# Shaping a minibinder against an antitoxin Panacea domain

Our target was an antitoxin SocA-like Panacea domain-containing protein.

Target sequence: MEKILNVAEYIFKEYYRVTGELIDEMKLQKLLYFSQRETLAILNKPLFNEEFEGWKYGPISRGVRTVFTKDGINTDTEDIKSESKYIINNIILEYGSLASWKLSKISHKEVSWLNSRKDLKDGENGNRKIKLEDIKEDAKKVKPYDHVWDMYYDEFEDVIQ

Starting minibinder: MSKREQYLELVERAKAAARAKNPDLSEHEFYVAFLAALQKATGFGEHMRRDVLRGQSLAELKEALDAHITIVLARIDREE

Predicted starting complex, target first:
Amino acid sequence: MEKILNVAEYIFKEYYRVTGELIDEMKLQKLLYFSQRETLAILNKPLFNEEFEGWKYGPISRGVRTVFTKDGINTDTEDIKSESKYIINNIILEYGSLASWKLSKISHKEVSWLNSRKDLKDGENGNRKIKLEDIKEDAKKVKPYDHVWDMYYDEFEDVIQ
Amino acid sequence: MSKREQYLELVERAKAAARAKNPDLSEHEFYVAFLAALQKATGFGEHMRRDVLRGQSLAELKEALDAHITIVLARIDREE
Repeated sequence: MEKILNVAEYIFKEYYRVTGELIDEMKLQKLLYFSQRETLAILNKPLFNEEFEGWKYGPISRGVRTVFTKDGINTDTEDIKSESKYIINNIILEYGSLASWKLSKISHKEVSWLNSRKDLKDGENGNRKIKLEDIKEDAKKVKPYDHVWDMYYDEFEDVIQ
Repeated sequence: MSKREQYLELVERAKAAARAKNPDLSEHEFYVAFLAALQKATGFGEHMRRDVLRGQSLAELKEALDAHITIVLARIDREE
């Protein structure tokens, strides 16, 4: 189990290492959400226990928002486990290059976000907690590797005998 | 064959393919090839391109390989 601020710092540093660009907060928040959803999809347990809120712009961690700066996470953080890094690295590469509007479009279809927004008007501010069980439901729709189990592929095409 | 056995056989095939391609590969390039093959064959981590993997240290590649195997085995065990 990780602490969300340690995950946020890892995403900030790794995104910069891979892209050469400083991540903005809205993309960081979306990558945090997708990392949590992916961990639930693969392992059926959360990456971290801290909860998101269903803001009009998508899932938001208030704790991360409080300490986010354009130059990094403004608090002491610790390293995360290699298993967590592996999952997060895949999320950064899968979603990190997408435009913010596309990430918003994806997040606005999530049952978890929609349930936190129930009875709110479009564009109305809200901060209800997103239930973990609803994120688990969205995670059931994500199958990160199940569809390729019966495939064999050799990356060294010129060597195989 | 169980799903666990199928995956472990796949790991051995990816390792053998990486070794067979070029016996003169450095240890670093061997682990790049091994992890890339395993990611491609399973679909898990398939977004990591070889240039990204080559940018990692040997220690990072070994950790990533161990993480891949650990996660997939844990997933298989939960499904059973």

Every structure and binding effect here was computed, and none was measured in an experiment.

## 1. K3S and T42D

According to the model, the first candidate, with binder substitutions K3S and T42D, appeared to compromise binding. In helix 1, K3 had rested against target W149, which the shorter serine hardly reached. Position 42 in helix 2 only grazed target Y145 and V148 either way. Lost packing or the new charge could have been responsible.

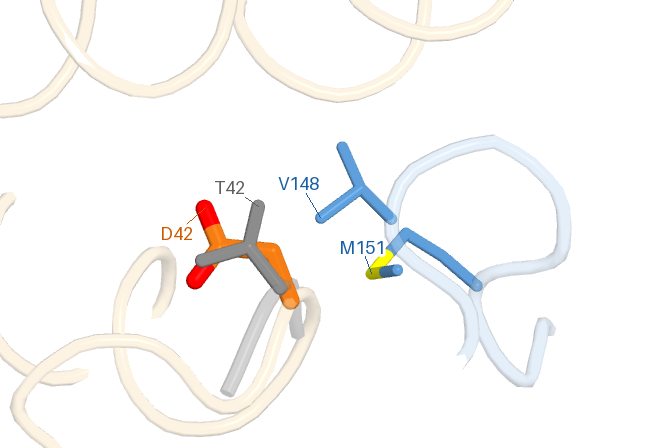
T42D near target V148 and M151, with the old side chain gray, the new one orange and target residues blue. Here and below, any dashes link polar atoms that lie close in one sampled model; the text goes by what most predictions agree on, which may be fewer bonds.

## 2. A37Q and F44R

In the A37Q/F44R candidate, the predicted association was weaker than in the baseline. The binder's loop residue F44 had lain against target I42, Y86 and Y145. Arginine instead formed salt bridges with target E155 and D158 in a different pose, while position 37 stayed out of steady contact. The charge pairs apparently could not replace the hydrophobic fit.

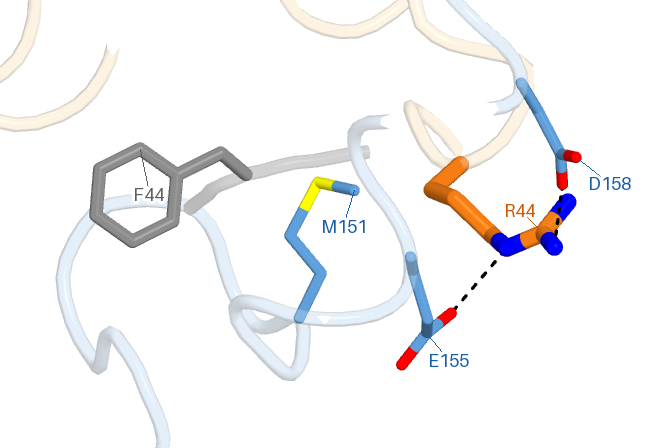
F44R with target M151, E155 and D158, the old binder superimposed on the new pose.

## 3. Q39L

Predicted affinity after Q39L was sharply reduced. This glutamine in binder helix 2 had hydrogen-bonded to target Y86, something leucine's side chain cannot do. The model could no longer place the binder reliably, suggesting that the polar contact mattered.

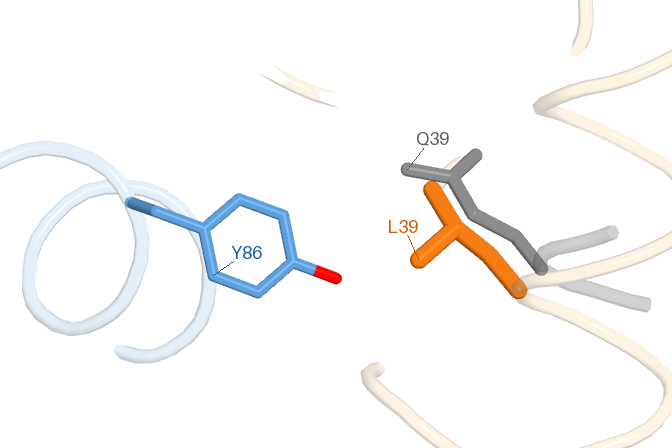
Q39L beside target Y86.

## 4. Q56E

After Q56E, the binder was expected to bind about as before. The loop glutamine had only brushed target R17 and N89. Glutamate made a salt bridge to R17 but also approached the target's negative E14, so attraction and repulsion may have cancelled. We kept the starting design.

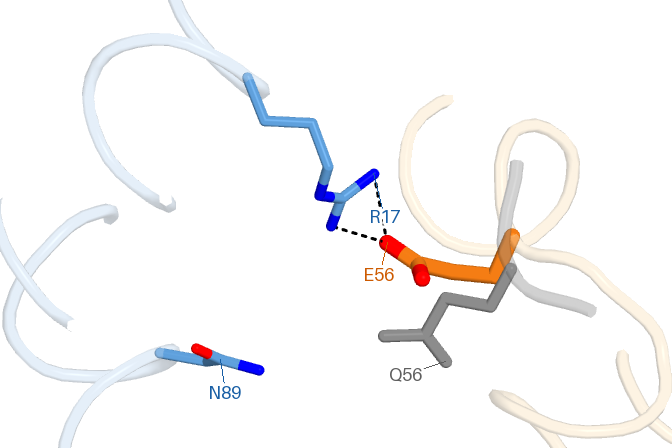
Q56E near target R17 and N89.

## 5. F44L

In the calculations, F44L appeared to boost binding. Leucine kept the packing against target I42 and the backbone hydrogen bond to target Y86, while giving up packing against Y86 and Y145. Elsewhere, binder L38 met target F156, and binder H47 and E63 gained hydrogen bonds to target N90 and S82, respectively. Perhaps a smaller hydrophobic residue let its neighbors settle more closely. This became the baseline.

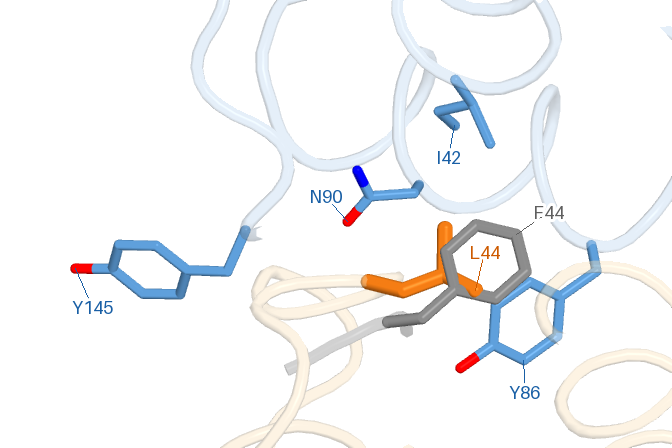
F44L among target I42, Y86, N90 and Y145.

## 6. E46P and M48L

With E46P and M48L, the modelled association was far weaker than the baseline's. In this binder loop, E46 had skimmed target N90, and M48 had leaned on target Y86 and L93. No dependable pose emerged. Proline restricts the backbone and leucine branches where methionine is flexible, so either might have disturbed the loop.

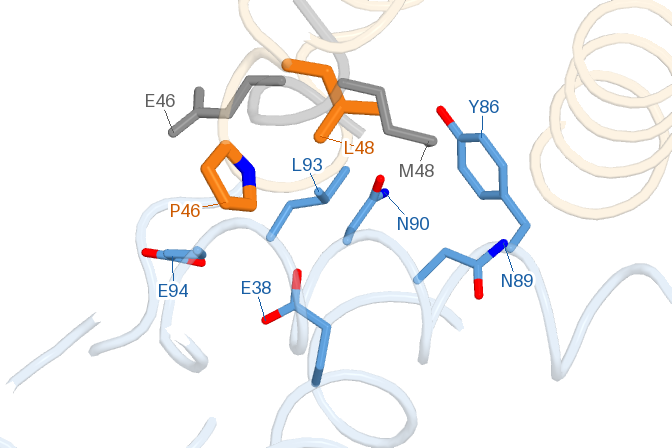
M48L and E46P with target E38, Y86, N89, N90, L93 and E94.

## 7. V52A and E79M

Computed affinity after V52A and E79M fell steeply. V52, in binder helix 3, had touched target L93, and alanine lost that contact. Near the binder's C-terminus, M79 gained only a glancing touch on target W149. The pose shifted, and binder Q39 lost its hydrogen bond to target Y86. Removing hydrophobic support was a plausible cause, though we could not separate the substitutions.

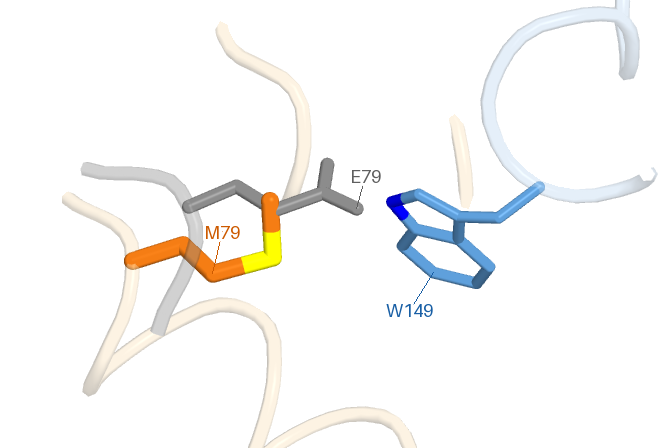
E79M near target W149, with the old binder overlaid on the new pose.

## 8. L38F and H68F

After L38F and H68F, the binder was predicted to bind much more loosely. L38 in binder helix 2 had sat against target F156, and H68 in helix 4 against target Y86. The candidate had no trustworthy pose. Crowding at 38 or the loss of a polar ring at 68 might have explained it.

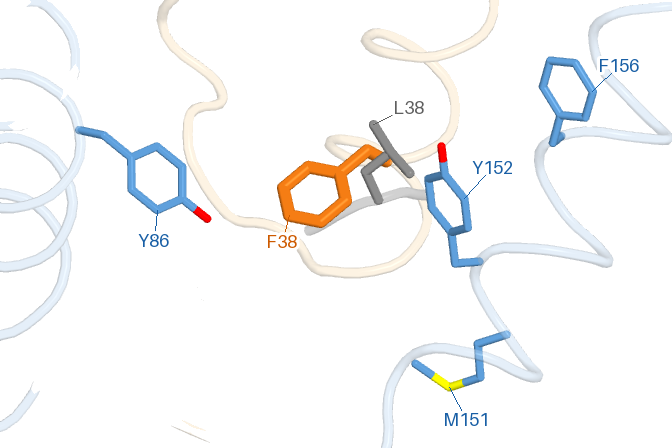
L38F among target Y86, M151, Y152 and F156.

## 9. V11N

By the model's account, V11N appeared to be neutral. This valine in binder helix 1 had made no lasting target contact. Asparagine reached target F156, and binder H68 gained a hydrogen bond to target Y86. More contacts did not bring a better prediction, and we left the substitution behind.

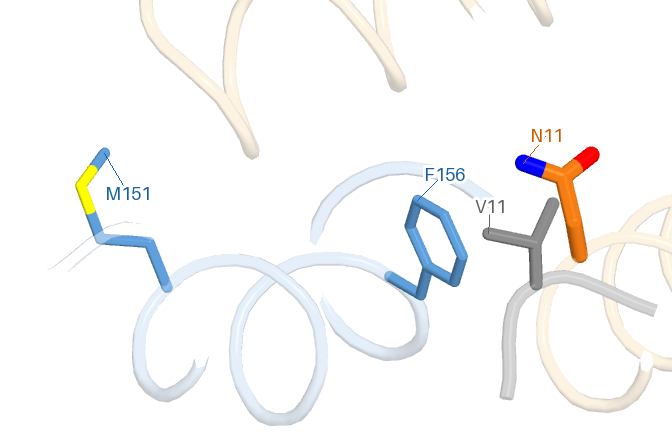
V11N near target M151 and F156.

## 10. G45W

In the G45W candidate, predicted binding was much weaker than in the baseline. The loop glycine had scarcely touched target Y86 and N90. Tryptophan packed against target I42, Y86, I87 and N90 and hydrogen-bonded to target E38. But binder L44 and H47 lost their backbone hydrogen bonds to target Y86 and N90, respectively. The large ring probably displaced a loop that needed to lie close.

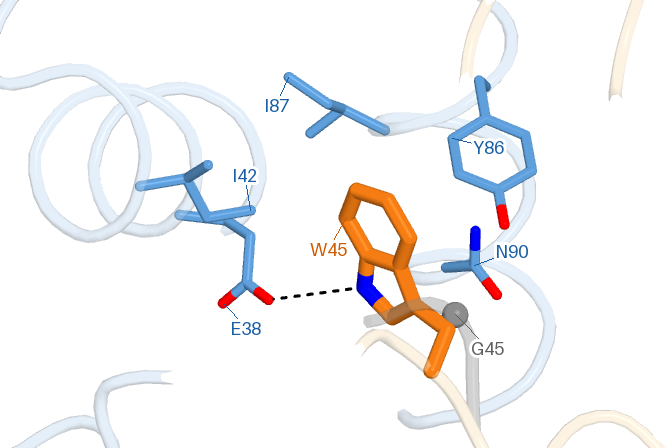
G45W among target E38, I42, Y86, I87 and N90.

## 11. K3W

Expected affinity after K3W was essentially unchanged. Like lysine, tryptophan lay against target W149, and it also reached target Y152. Meanwhile, binder L38 lost contact with target F156, perhaps offsetting the gain. The baseline still carried only F44L.

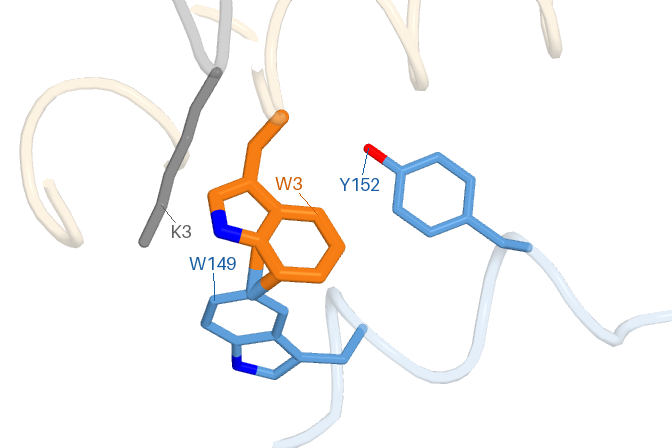
K3W beside target W149 and Y152.

## 12. L10Y and K40A

After L10Y and K40A, the model expected far looser binding. L10 in binder helix 1 had contacted target M151, while K40 in helix 2 had no steady partner in this baseline. The new pose was too uncertain to interpret. Burying a tyrosine hydroxyl can be costly, but the alanine could also have been responsible.

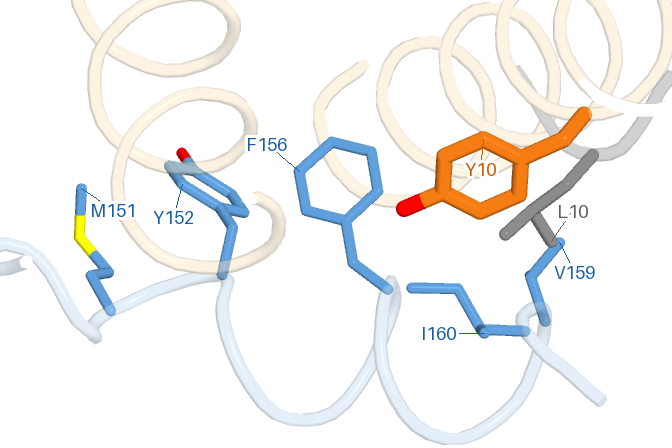
L10Y with target M151, Y152, F156, V159 and I160.

## 13. V52L

In the predictions, V52L appeared to compromise binding severely. Binder V52 had packed against target L93, and with leucine the model found no convincing placement. Alanine had also fared badly here, albeit alongside E79M. The site seemed to need valine's particular size and shape, beyond hydrophobicity alone.

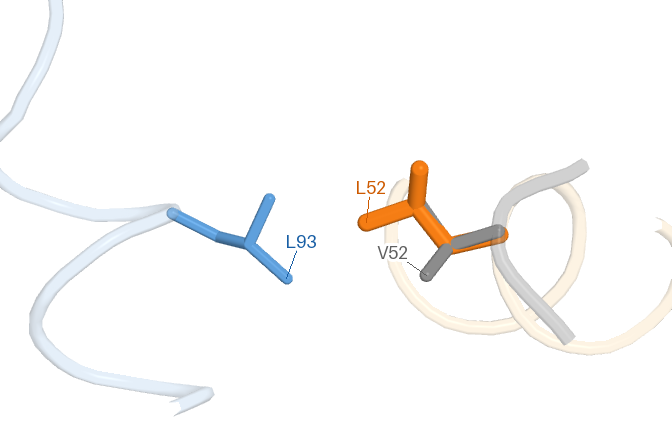
V52L near target L93, with the variant superimposed on the earlier design's pose.

## 14. Y7F and Q39Y

With Y7F and Q39Y, the computed association was far weaker than the baseline's. Y7 in binder helix 1 had rested on target V148 and M151, and binder Q39 had hydrogen-bonded to target Y86. No reliable pose remained. The result echoed Q39L, consistent with a need for glutamine's reach and polarity, although losing the Y7 hydroxyl might have contributed.

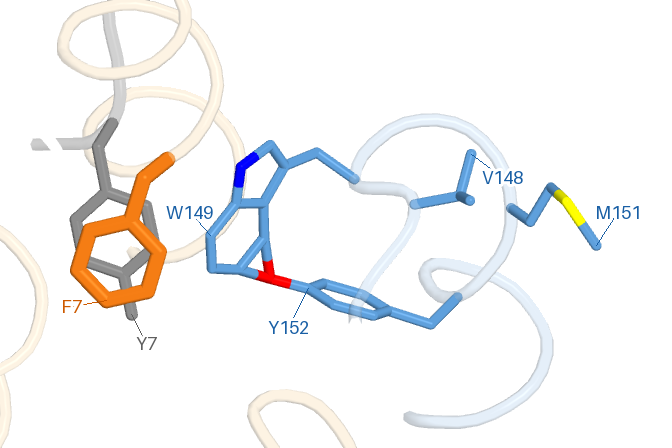
Y7F among target V148, W149, M151 and Y152.

## 15. A41K and L44S

Modelled affinity after A41K and L44S was greatly reduced. A41 in binder helix 2 had touched target M151; in a shifted pose, lysine formed salt bridges with target E38 and E94. S44 kept neither leucine's packing on target I42 nor its backbone hydrogen bond to target Y86. As with F44R, new charge pairs apparently failed to make up for a lost hydrophobic anchor.

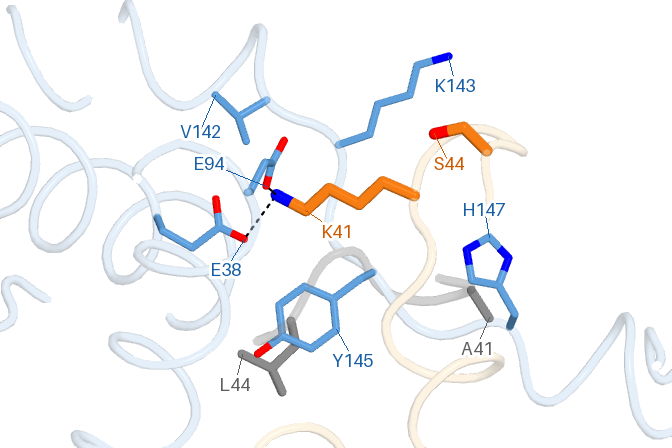
A41K and L44S with target E38, E94, V142, K143, Y145 and H147, the old binder overlaid on the new pose.

## 16. Q6T and A74G

After Q6T and A74G, the binder was predicted to hold much more loosely. Position 6 in helix 1 went from no stable contact to grazing target W149, and position 74 in helix 4 lost a faint touch on target L43. These contacts did not explain so large a drop. Both replacements are poorer helix formers, which may have mattered.

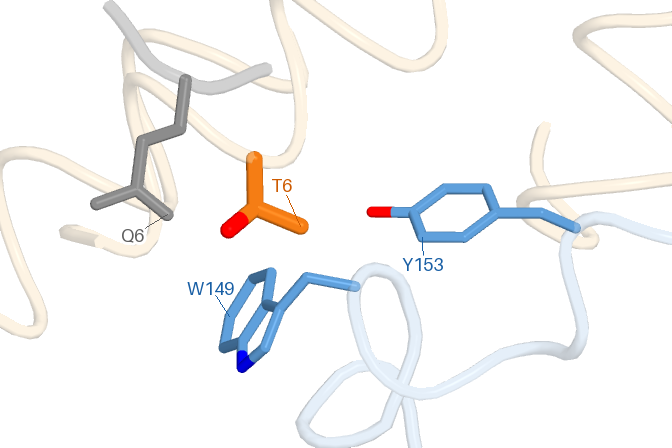
Q6T near target W149 and Y153, with the old binder laid over the new pose.

## 17. L10F and R75H

According to the calculations, L10F with R75H appeared to boost binding. Binder position 10 traded target M151 for Y152 and F156, aromatic partners well suited to phenylalanine. In helix 4, H75 preserved arginine's hydrogen bonds to the backbone of target I42 and Y145 and added packing against Y145. Binder H68 also gained a hydrogen bond to target Y86. We could not divide the credit, and both substitutions entered the baseline.

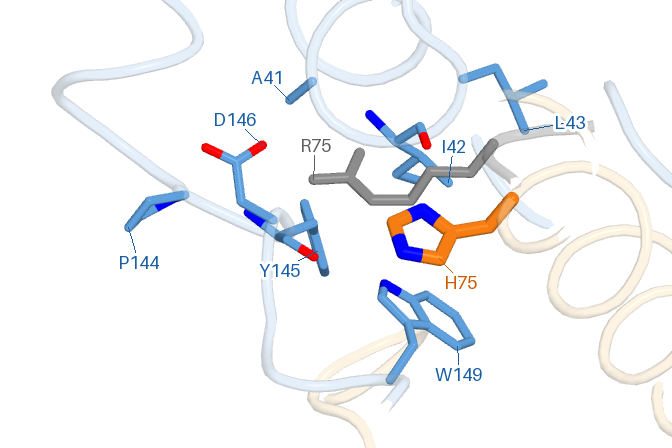
R75H among target A41, I42, L43, P144, Y145, D146 and W149.

## 18. L44F and V72Q

In the L44F/V72Q candidate, predicted binding was much weaker than in the baseline. Restoring phenylalanine retained packing on target I42 and added Y145, but sacrificed the packing and backbone hydrogen bond that leucine now made with target Y86. In binder helix 4, Q72 only skimmed target W149, where valine had packed. The drop agreed with the earlier preference for leucine, though the polar glutamine may have shared the blame.

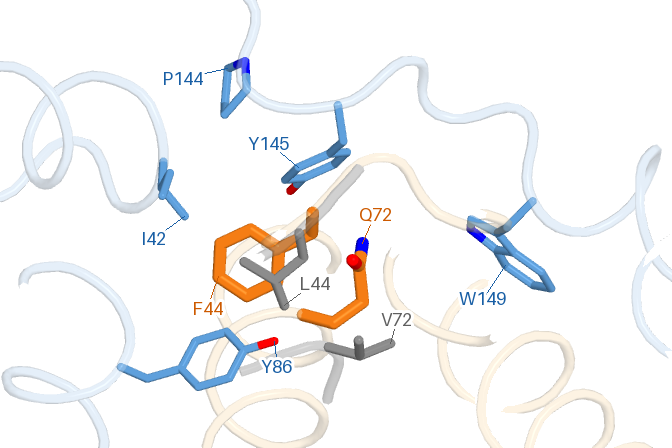
L44F and V72Q with target I42, Y86, P144, Y145 and W149.

## What this target wanted

The best design carried L10F, F44L and R75H. It was predicted to bind far better than the start, with a confidently modelled interface.

Final sequence: MSKREQYLEFVERAKAAARAKNPDLSEHEFYVAFLAALQKATGLGEHMRRDVLRGQSLAELKEALDAHITIVLAHIDREE

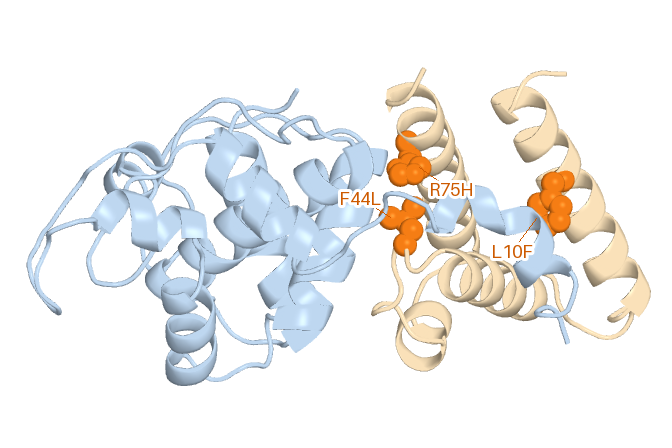
The final complex, with the target pale blue, the binder pale orange and the side chains changed from the start as orange spheres.

The predictions favored a close fit around target Y86. Binder Q39 and H68 supplied polar side chains for hydrogen bonds, while M48, A64, A67 and I71 supplied packing. The binder loop did best with a medium-sized hydrophobic leucine at 44 and glycine at 45, its backbone bonding to target Y86 and N90. Target L93 was best met by a compact valine at binder position 52.

A second patch, target Y152 and F156, was covered by largely nonpolar binder residues, including F10, L38 and A41. Binder V72 met target W149, and H75 offered both a ring and hydrogen bonding at target Y145. The preferences at 10, 38, 41, 68, 72 and 75 came only from paired substitutions and remained less certain.

The predictions argued against replacing binder Q39, resizing V52, putting bulk at 45, or trading hydrophobic packing at 44 for salt bridges. Extra contacts at 3, 11 and 56 brought no clear benefit. What the model favored was packing that left the loop and its hydrogen bonds in place.